# A nanobody against Immunity protein 53

The target was Immunity protein 53 from Micromonosporaceae, in a sequence that may represent one domain of it. The binder was a 122-residue nanobody, numbered here sequentially along its chain.

Target sequence: MGWDECLTELLVQLGDHDLVAMVKMDGERERGRWTVLVSGKPLDGEFVRWDGDDLDAGLSLVLTKLQERVPGLLD

Starting nanobody: QVQLVESGGGLVQPGGSLRLSCAASGFTVRFFTMGWYRQAPGKQRELVARFRPASGISYADSVKGRFTISGDNAKNTVYLQMNSLKPEDTAVYYCNAEIPDEENPSEVLNYWGQGTQVTVSS

This is the structural model for those sequences.
């Protein structure tokens, strides 16, 4: 099982943990055009949000925060 | 504390195979951009294969179809499967992680392992 479906596989894994995840590109902005927003029952009414221009780095930051709140997020 | 430790290098004949491992600690490999680089004597370090969390996997043209980057989340380890090895693949191979700086998230910090020697010779 490889890492060749990176974003799709990641989003499915988040969904499998009862998270609600959105990745958005806002072409109307000049900067901070990517948004990553995660919510859902495991976050108990809170959410994790990142806006920026490097989606891969932004996902790293969001996933790190989610791992602190959602044990077992690796699979 | 971030640490990367490569292993699996060695001496192999042309056409042979090796699998390199990069054991990581202090962060979760699946969440970050991970890469394999190589440096031959007298040459600049060059990218061989890269995994990005959203953008996916890419390879240098010189290794496409012969090398495969992969990972094992349970072991927090990244692999480079090297097949059909050629003398020109001889180099020290380095594992790399790109980790956003928590204090300055617009900055990315690069971490490197110590490297593992791969020698392809008759």

The site combined the target's N-terminal loop, including Trp3, with helical residues such as Leu7, Leu10 and the stretch from Leu55 to Glu68. Initially, the nanobody's CDR1 reached Trp3, Leu63 and Leu74, its CDR2 gathered around Asp56, and its CDR3 rested near Leu61.

All structures and changes in binding described here came from a predictive model and were not measured. Each candidate was built from, and compared with, the best design so far, called the parent.

## P53T+P105N

This candidate ranked far lower than the starting design. In CDR2, Thr53 exchanged proline's packing against the target's Asp56 for a backbone hydrogen bond, while Asn105 in CDR3 only grazed the target. These modest changes did not explain so large a fall.

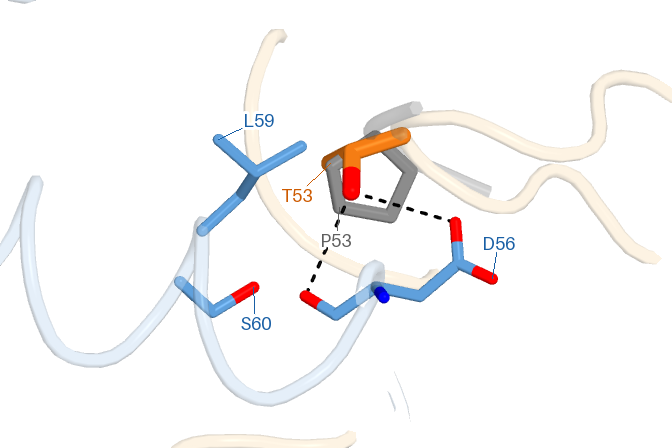
P53T beside the target's Asp56, Leu59 and Ser60, with the old side chain gray, the new one orange and target residues blue. The close-ups each come from a single predicted structure, whose polar contacts are dashed; the text goes by what most predictions agree on, which may be fewer bonds.

## R30Y+F32Q+P53R

The candidate came out behind in the prediction. In CDR1, Tyr30 lost arginine's salt bridge to the target's Glu9 and packed against Met1 and Leu74, while Gln32 replaced packing on the target's Ser60 with hydrogen bonds to Ser60 and Thr64. The binder's Arg53 reached the target's Leu10 and Leu59, where a charge may have been poorly accommodated.

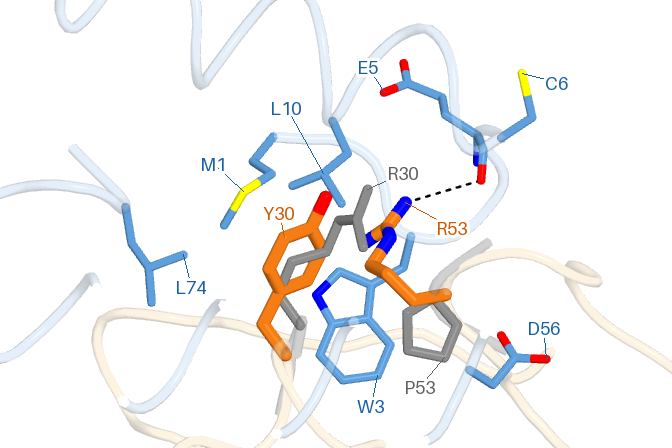
P53R and R30Y with target residues including Trp3, Leu10, Asp56 and Leu74.

## F31L+G56S+P105A

These edits ranked far lower. The binder's Leu31 still met the target's Leu63 and Leu74 and gained Thr64, but lost phenylalanine's contact with Gln67. Nearby, the binder's Thr28 and Arg30 lost polar contacts, suggesting that CDR1 had been disturbed. Its Ser56 and Ala105 offered almost no contact.

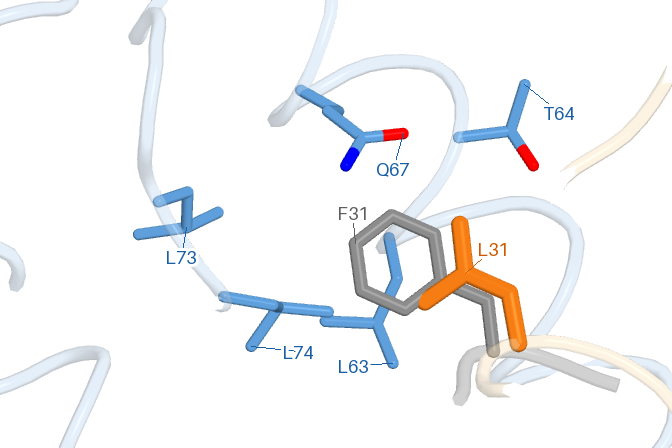
F31L among the target's Leu63, Thr64, Gln67, Leu73 and Leu74.

## P53V+A54S

This pair came out ahead in the prediction and became the parent. Val53 formed a backbone hydrogen bond with the target's Asp56, as threonine had, but also packed against Leu59. The binder's Ser54 added a hydrogen bond to that aspartate and traded packing on the target's Leu7 for a backbone-to-backbone bond. Both the nonpolar packing and the new bonds could have helped. The binder's Arg30 also shifted from the target's Glu9 toward Gly2 and Leu74.

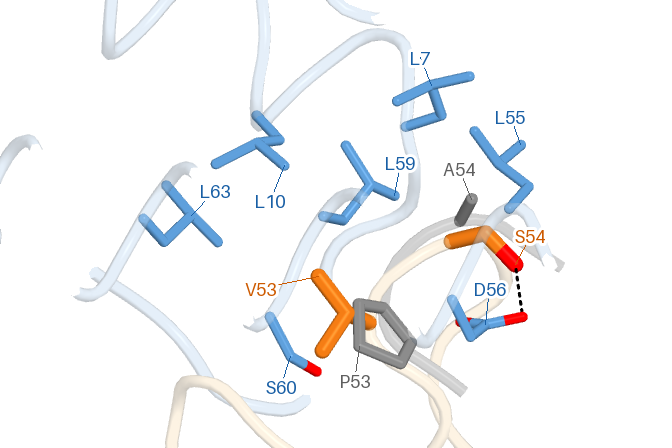
A54S and P53V near the target's Leu7, Leu55, Asp56 and Leu59.

## T28R+F51K

The candidate ranked level with the parent and was not kept. Arg28 in CDR1 swapped packing on the target's Leu74 for a salt bridge with Asp75. Lys51 in CDR2 retained contact with the target's Trp3 and added Asp4. The binder's Arg30, however, left the target's N-terminus, possibly offsetting those gains.

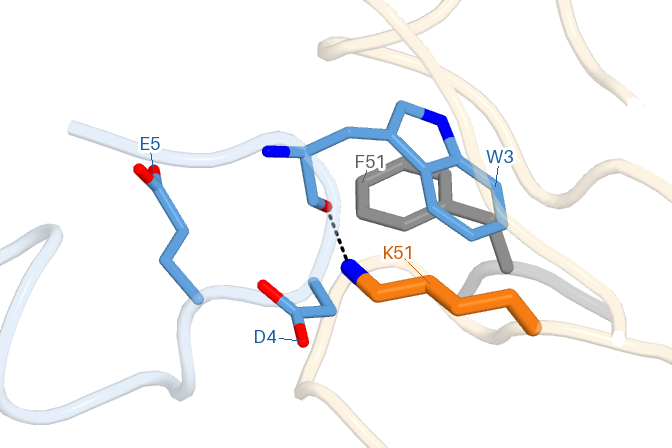
F51K beside the target's Trp3, Asp4 and Glu5.

## R30I+F31L

The prediction put this candidate behind. Ile30 kept the target's Met1 and Trp3 but lost Leu74 and the hydrogen bond to Gly2, which its side chain could not make. The binder's Leu31 no longer reached the target's Met1 or Gln67. The shorter side chains apparently covered too little of the site.

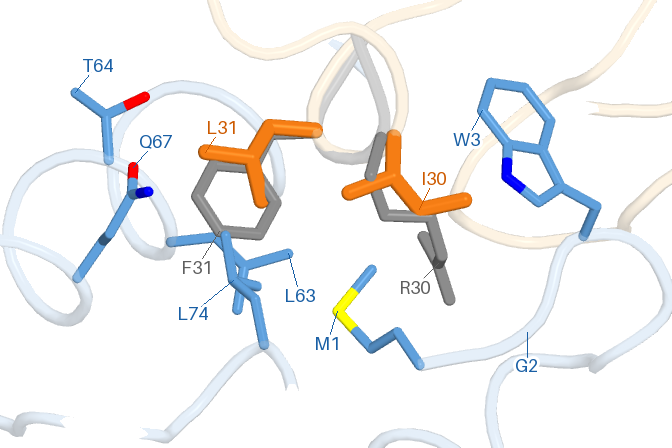
R30I and F31L with the target's Met1, Gly2, Trp3, Leu63, Gln67 and Leu74.

## R30Y+P105E

Together these ranked far lower. Tyr30 preserved arginine's packing against the target's Met1, Trp3 and Leu74 but lacked its hydrogen bond to Gly2. The binder's Glu105 settled against the target's Leu61 without a charged partner. An unpaired carboxylate might have been costly, though the contacts hardly accounted for the size of the drop.

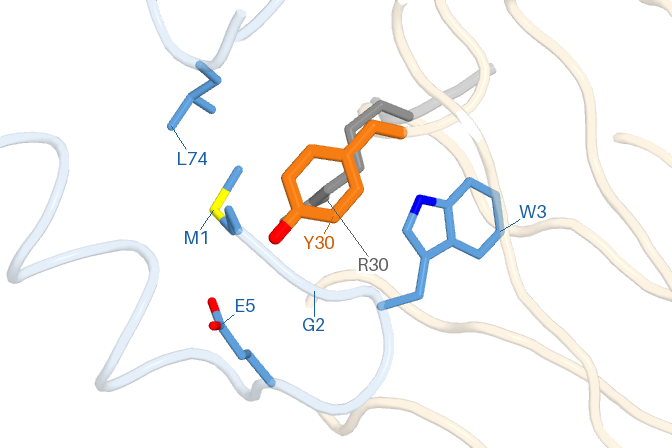
R30Y near the target's Met1, Gly2, Trp3 and Leu74.

## S54P+G56D

This candidate fell far behind in the prediction and could not be placed reliably on the target. Ser54 had hydrogen-bonded to the target's Leu7 and Asp56, and proline has neither a hydroxyl nor a backbone NH. The aspartate at binder position 56 also introduced negative charge near the target's Glu5. Either could have disrupted CDR2.

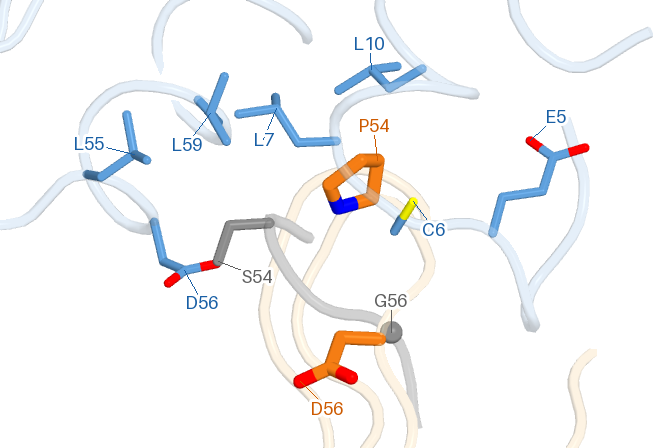
S54P and G56D laid onto the parent's pose, near the target's Glu5, Leu7 and Asp56.

## F31P+F51W

The pair ranked far lower. Pro31 kept the backbone bond to the target's Ser60 and contact with Leu63, but surrendered Met1, Thr64, Gln67 and Leu74. A new hydrogen bond from the binder's Trp51 to the backbone of the target's Trp3 apparently could not compensate for so much uncovered surface.

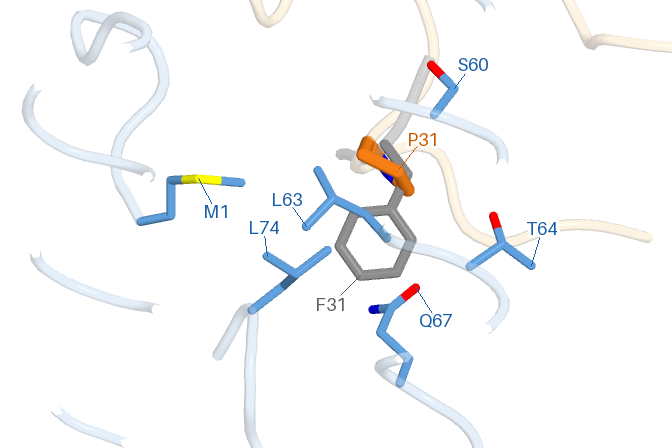
F31P with the target's Ser60, Leu63, Thr64, Gln67 and Leu74.

## R30Y+S55T+P105E

These edits came out behind in the prediction, though less severely than R30Y+P105E. Tyr30 now hydrogen-bonded to the backbone of the target's Cys6, and the backbone bond to Leu7 passed from the binder's Ser54 to its Val53. The binder's Glu105 again lay unpaired. Thr55, the only difference between the two candidates, held no lasting contact, so its effect was presumably indirect.

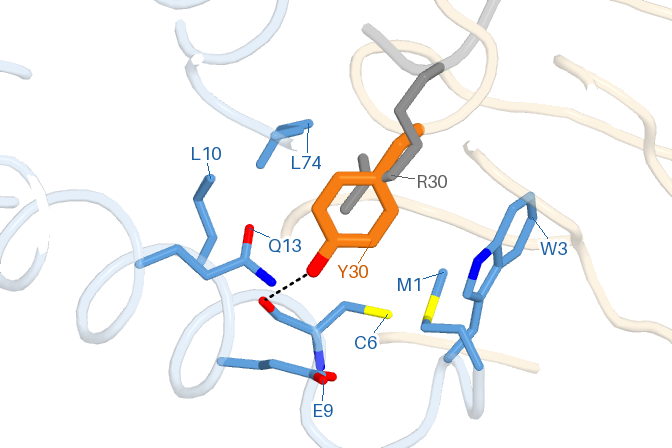
R30Y with target residues including Met1, Trp3, Cys6 and Leu74.

## F31Q+F51M

This candidate ranked far below the parent. Of phenylalanine's packing partners on the target, Gln31 retained only Leu74, and the neighboring Arg30 lost its hold on the target's Met1, Gly2 and Leu74. The binder's Met51 still met the target's Trp3. The likelier liability was the polar amide at position 31, facing a leucine-rich patch.

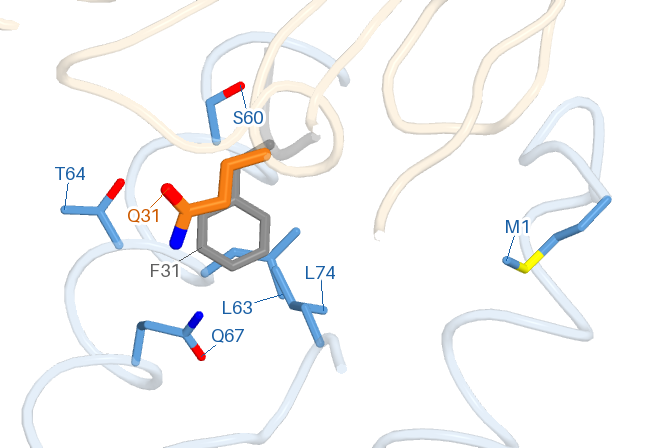
F31Q beside the target's Met1, Leu63, Thr64, Gln67 and Leu74.

## R52M+S54D

The prediction left this pair far behind, without a dependable binding pose. Met52 removed the salt bridge that the parent's Arg52 made with the target's Asp56, and binder position 54 now carried a carboxylate where serine had bonded to that same aspartate. Charge repulsion was a plausible cause, although the edits were not separated.

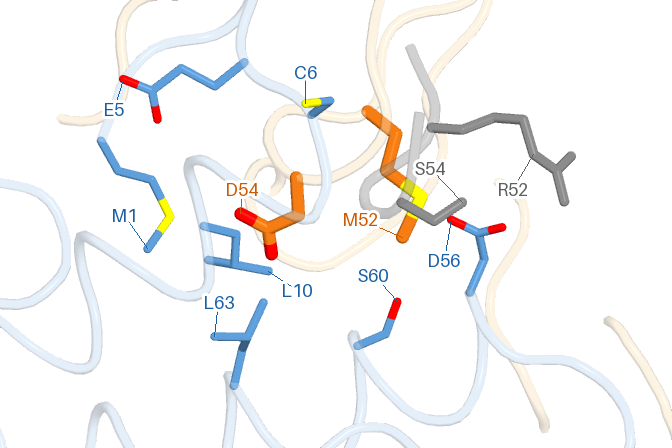
S54D and R52M laid onto the parent's pose, near the target's Glu5, Cys6, Leu10 and Asp56.

## V29T+R30D+R52A

This candidate ranked far lower, and its position on the target was uncertain. Thr29 put a polar group where valine had packed against the target's Trp3, and Asp30 replaced a long, well-packed side chain with a short acidic one. With the binder's Arg52 gone too, its charge shifted sharply negative, probably a poor match for this acidic target.

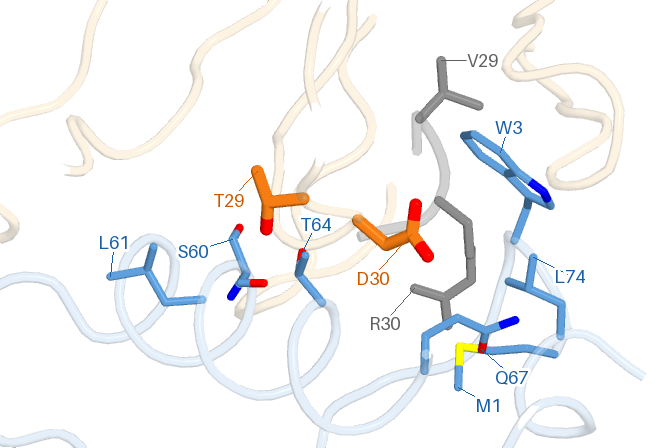
R30D and V29T laid onto the parent's pose, near the target's Met1, Trp3 and Leu74.

## S55A+G56E

The candidate came out far behind in the prediction. Ala55 packed against the target's Cys6, which serine had only brushed, and the binder's Glu56 found no stable partner. The contacts left the fall unexplained. Since all three replacements of the binder's Gly56 appeared in much lower-ranked candidates, the CDR2 turn may have needed glycine's backbone freedom.

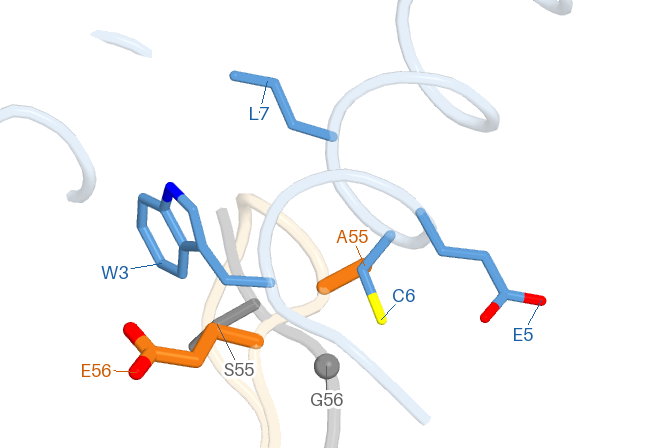
S55A and G56E beside the target's Trp3, Glu5, Cys6 and Leu7.

## T28R+V53F

This pair ranked higher and was carried forward. Phe53 extended valine's packing on the target's Leu59 to Leu10 and Leu63, kept the backbone bond to Asp56 and took over the one to Leu7. The binder's Arg28 formed a salt bridge with the target's Asp75 and bonded to the backbone of Leu73 and Leu74. Because T28R had brought no net gain alongside F51K, filling the leucine pocket seemed the likelier source of the advance, though neither edit was tested alone.

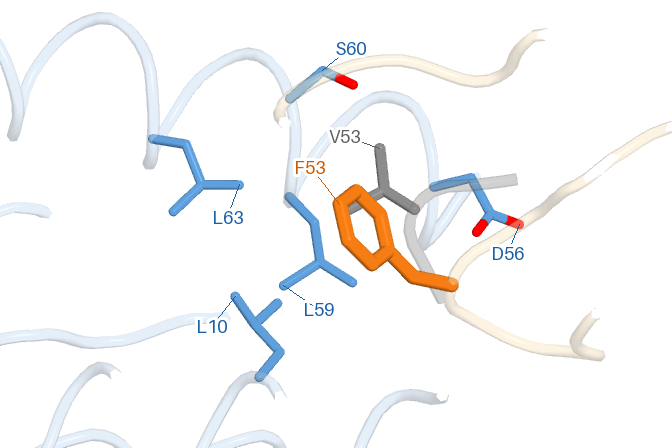
V53F among the target's Leu10, Asp56, Leu59, Ser60 and Leu63.

## F31M+F51K+P105E

The prediction placed this candidate ahead, and it became the parent. Unlike leucine, proline or glutamine, Met31 preserved contact with the target's Leu63, Thr64, Gln67 and Leu74 together, losing only Leu73. The binder's Lys51 added hydrogen bonds to the backbone of the target's Trp3 and Glu5, in an acidic loop suited to an amine. The binder's Glu105, unpaired in earlier candidates, now formed a salt bridge with the target's Lys65. No single edit could be credited.

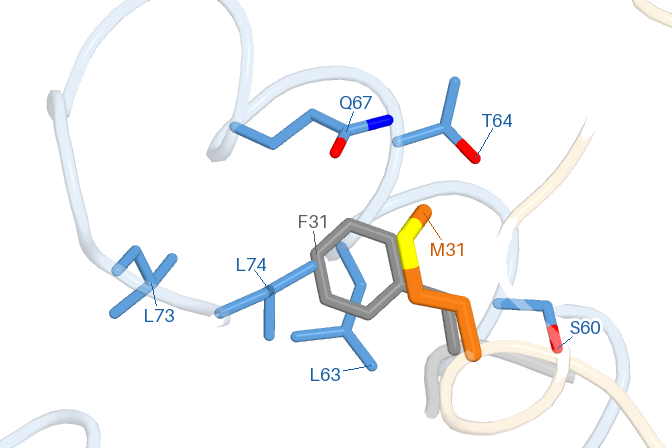
F31M against the target's Leu63, Thr64, Gln67, Leu73 and Leu74.

## R30Y+S55T

These edits left the ranking essentially unchanged, and the parent was retained. Arg30 had been bridging to the target's Glu5 and bonding to Gln13 and Leu74. Tyr30 instead packed against the target's Met1 and Trp3 and hydrogen-bonded to Asp75, apparently an even trade. The binder's Thr55, like the serine it replaced, had no persistent contact.

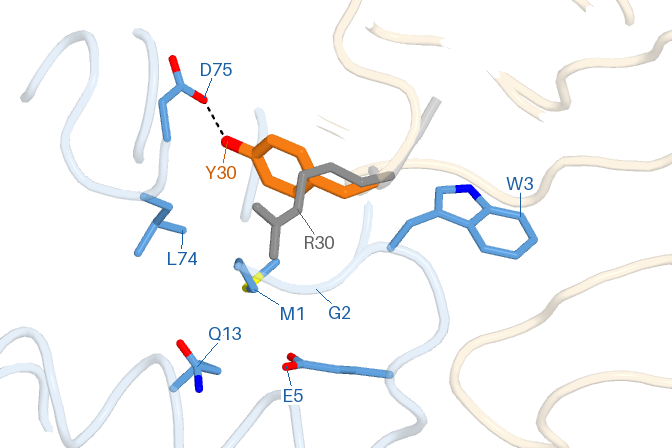
R30Y with the target's Met1, Trp3, Glu5, Gln13, Leu74 and Asp75.

## K51R+I57L

This candidate tied with the parent in the prediction and was set aside. Arg51 kept the packing and backbone bond to the target's Trp3 but lost lysine's contacts with Asp4 and Glu5. The binder's Leu57 remained as peripheral as isoleucine. Either long, basic side chain seemed acceptable at position 51.

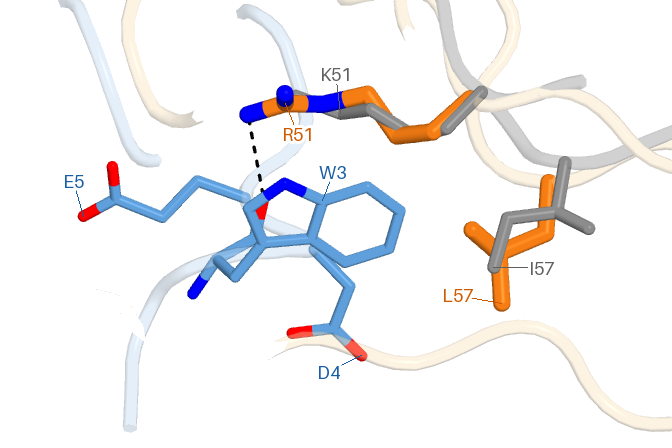
K51R and I57L near the target's Trp3, Asp4 and Glu5.

## R30Y+R52G+S54A

This candidate ranked higher, and its edits were kept. Tyr30 packed against the target's Trp3 and Leu74 while hydrogen-bonding to Gln67 and Asp75. The binder's Gly52 gave up salt bridges to the target's Asp54 and Asp56, but its Arg50 took over the pairing with Asp56. The binder's Ala54 lost serine's extra hydrogen bond, kept the backbone one and packed against the target's Leu55. Its Phe53 also gained the target's Met1 and Cys6. Removing the bulky Arg52 may have let CDR2 settle more closely, although the edits' shares were unresolved.

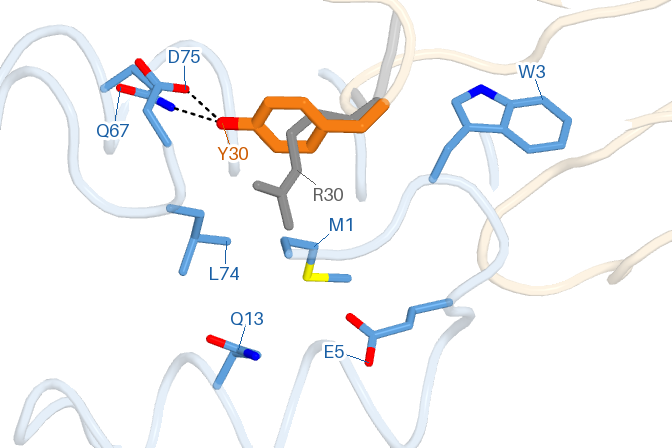
R30Y with the target's Trp3, Gln67, Leu74 and Asp75.

## The final design

That last candidate was the best overall, ranking far above the start with a confidently predicted interface. It carried T28R+R30Y+F31M+F51K+R52G+P53F+P105E, position 54 having returned to alanine.

Final nanobody: QVQLVESGGGLVQPGGSLRLSCAASGFRVYMFTMGWYRQAPGKQRELVARKGFASGISYADSVKGRFTISGDNAKNTVYLQMNSLKPEDTAVYYCNAEIPDEENESEVLNYWGQGTQVTVSS

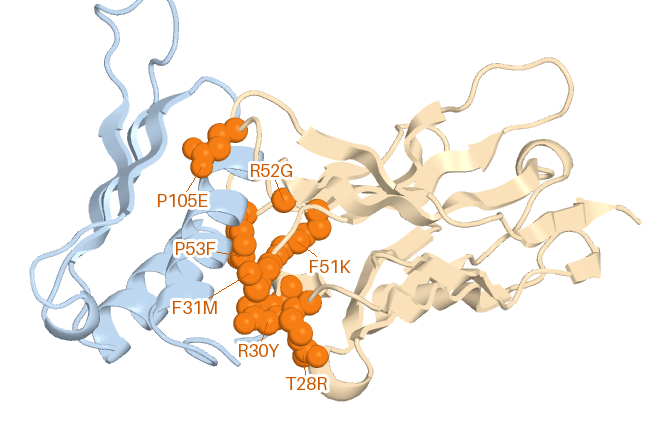
The final complex, with the target pale blue, the binder pale orange and side chains that differ from the start as orange spheres.

## What the target wants from a binder

The predictions favored a large nonpolar side chain at binder position 53, with phenylalanine filling the pocket of the target's Leu10, Leu59 and Leu63. Threonine and arginine there appeared only in lower-ranked candidates. At binder position 31, they favored phenylalanine or methionine, able to span the target's Leu63, Thr64 and Gln67.

Around the target's Asp56, the favored pattern was CDR2 backbone hydrogen bonds, alanine or serine at binder position 54, and a nearby arginine, supplied by position 52 or 50. The target's Trp3 drew packing from the binder's Val29, Tyr30, Lys51 and framework, and the loop around it accepted lysine or arginine at position 51.

Other preferences depended on context. Tyrosine at binder position 30 held its own or advanced only in later candidates, where it bonded to the target's Asp75. Glutamate at binder position 105 accompanied a gain only when paired with the target's Lys65.

The predictions argued against acidic residues at binder positions 30, 54 and 56, proline at 31 or 54, leucine or glutamine at 31, and replacing the binder's Gly56. Since every candidate combined edits, these preferences remain inferences from computed structures.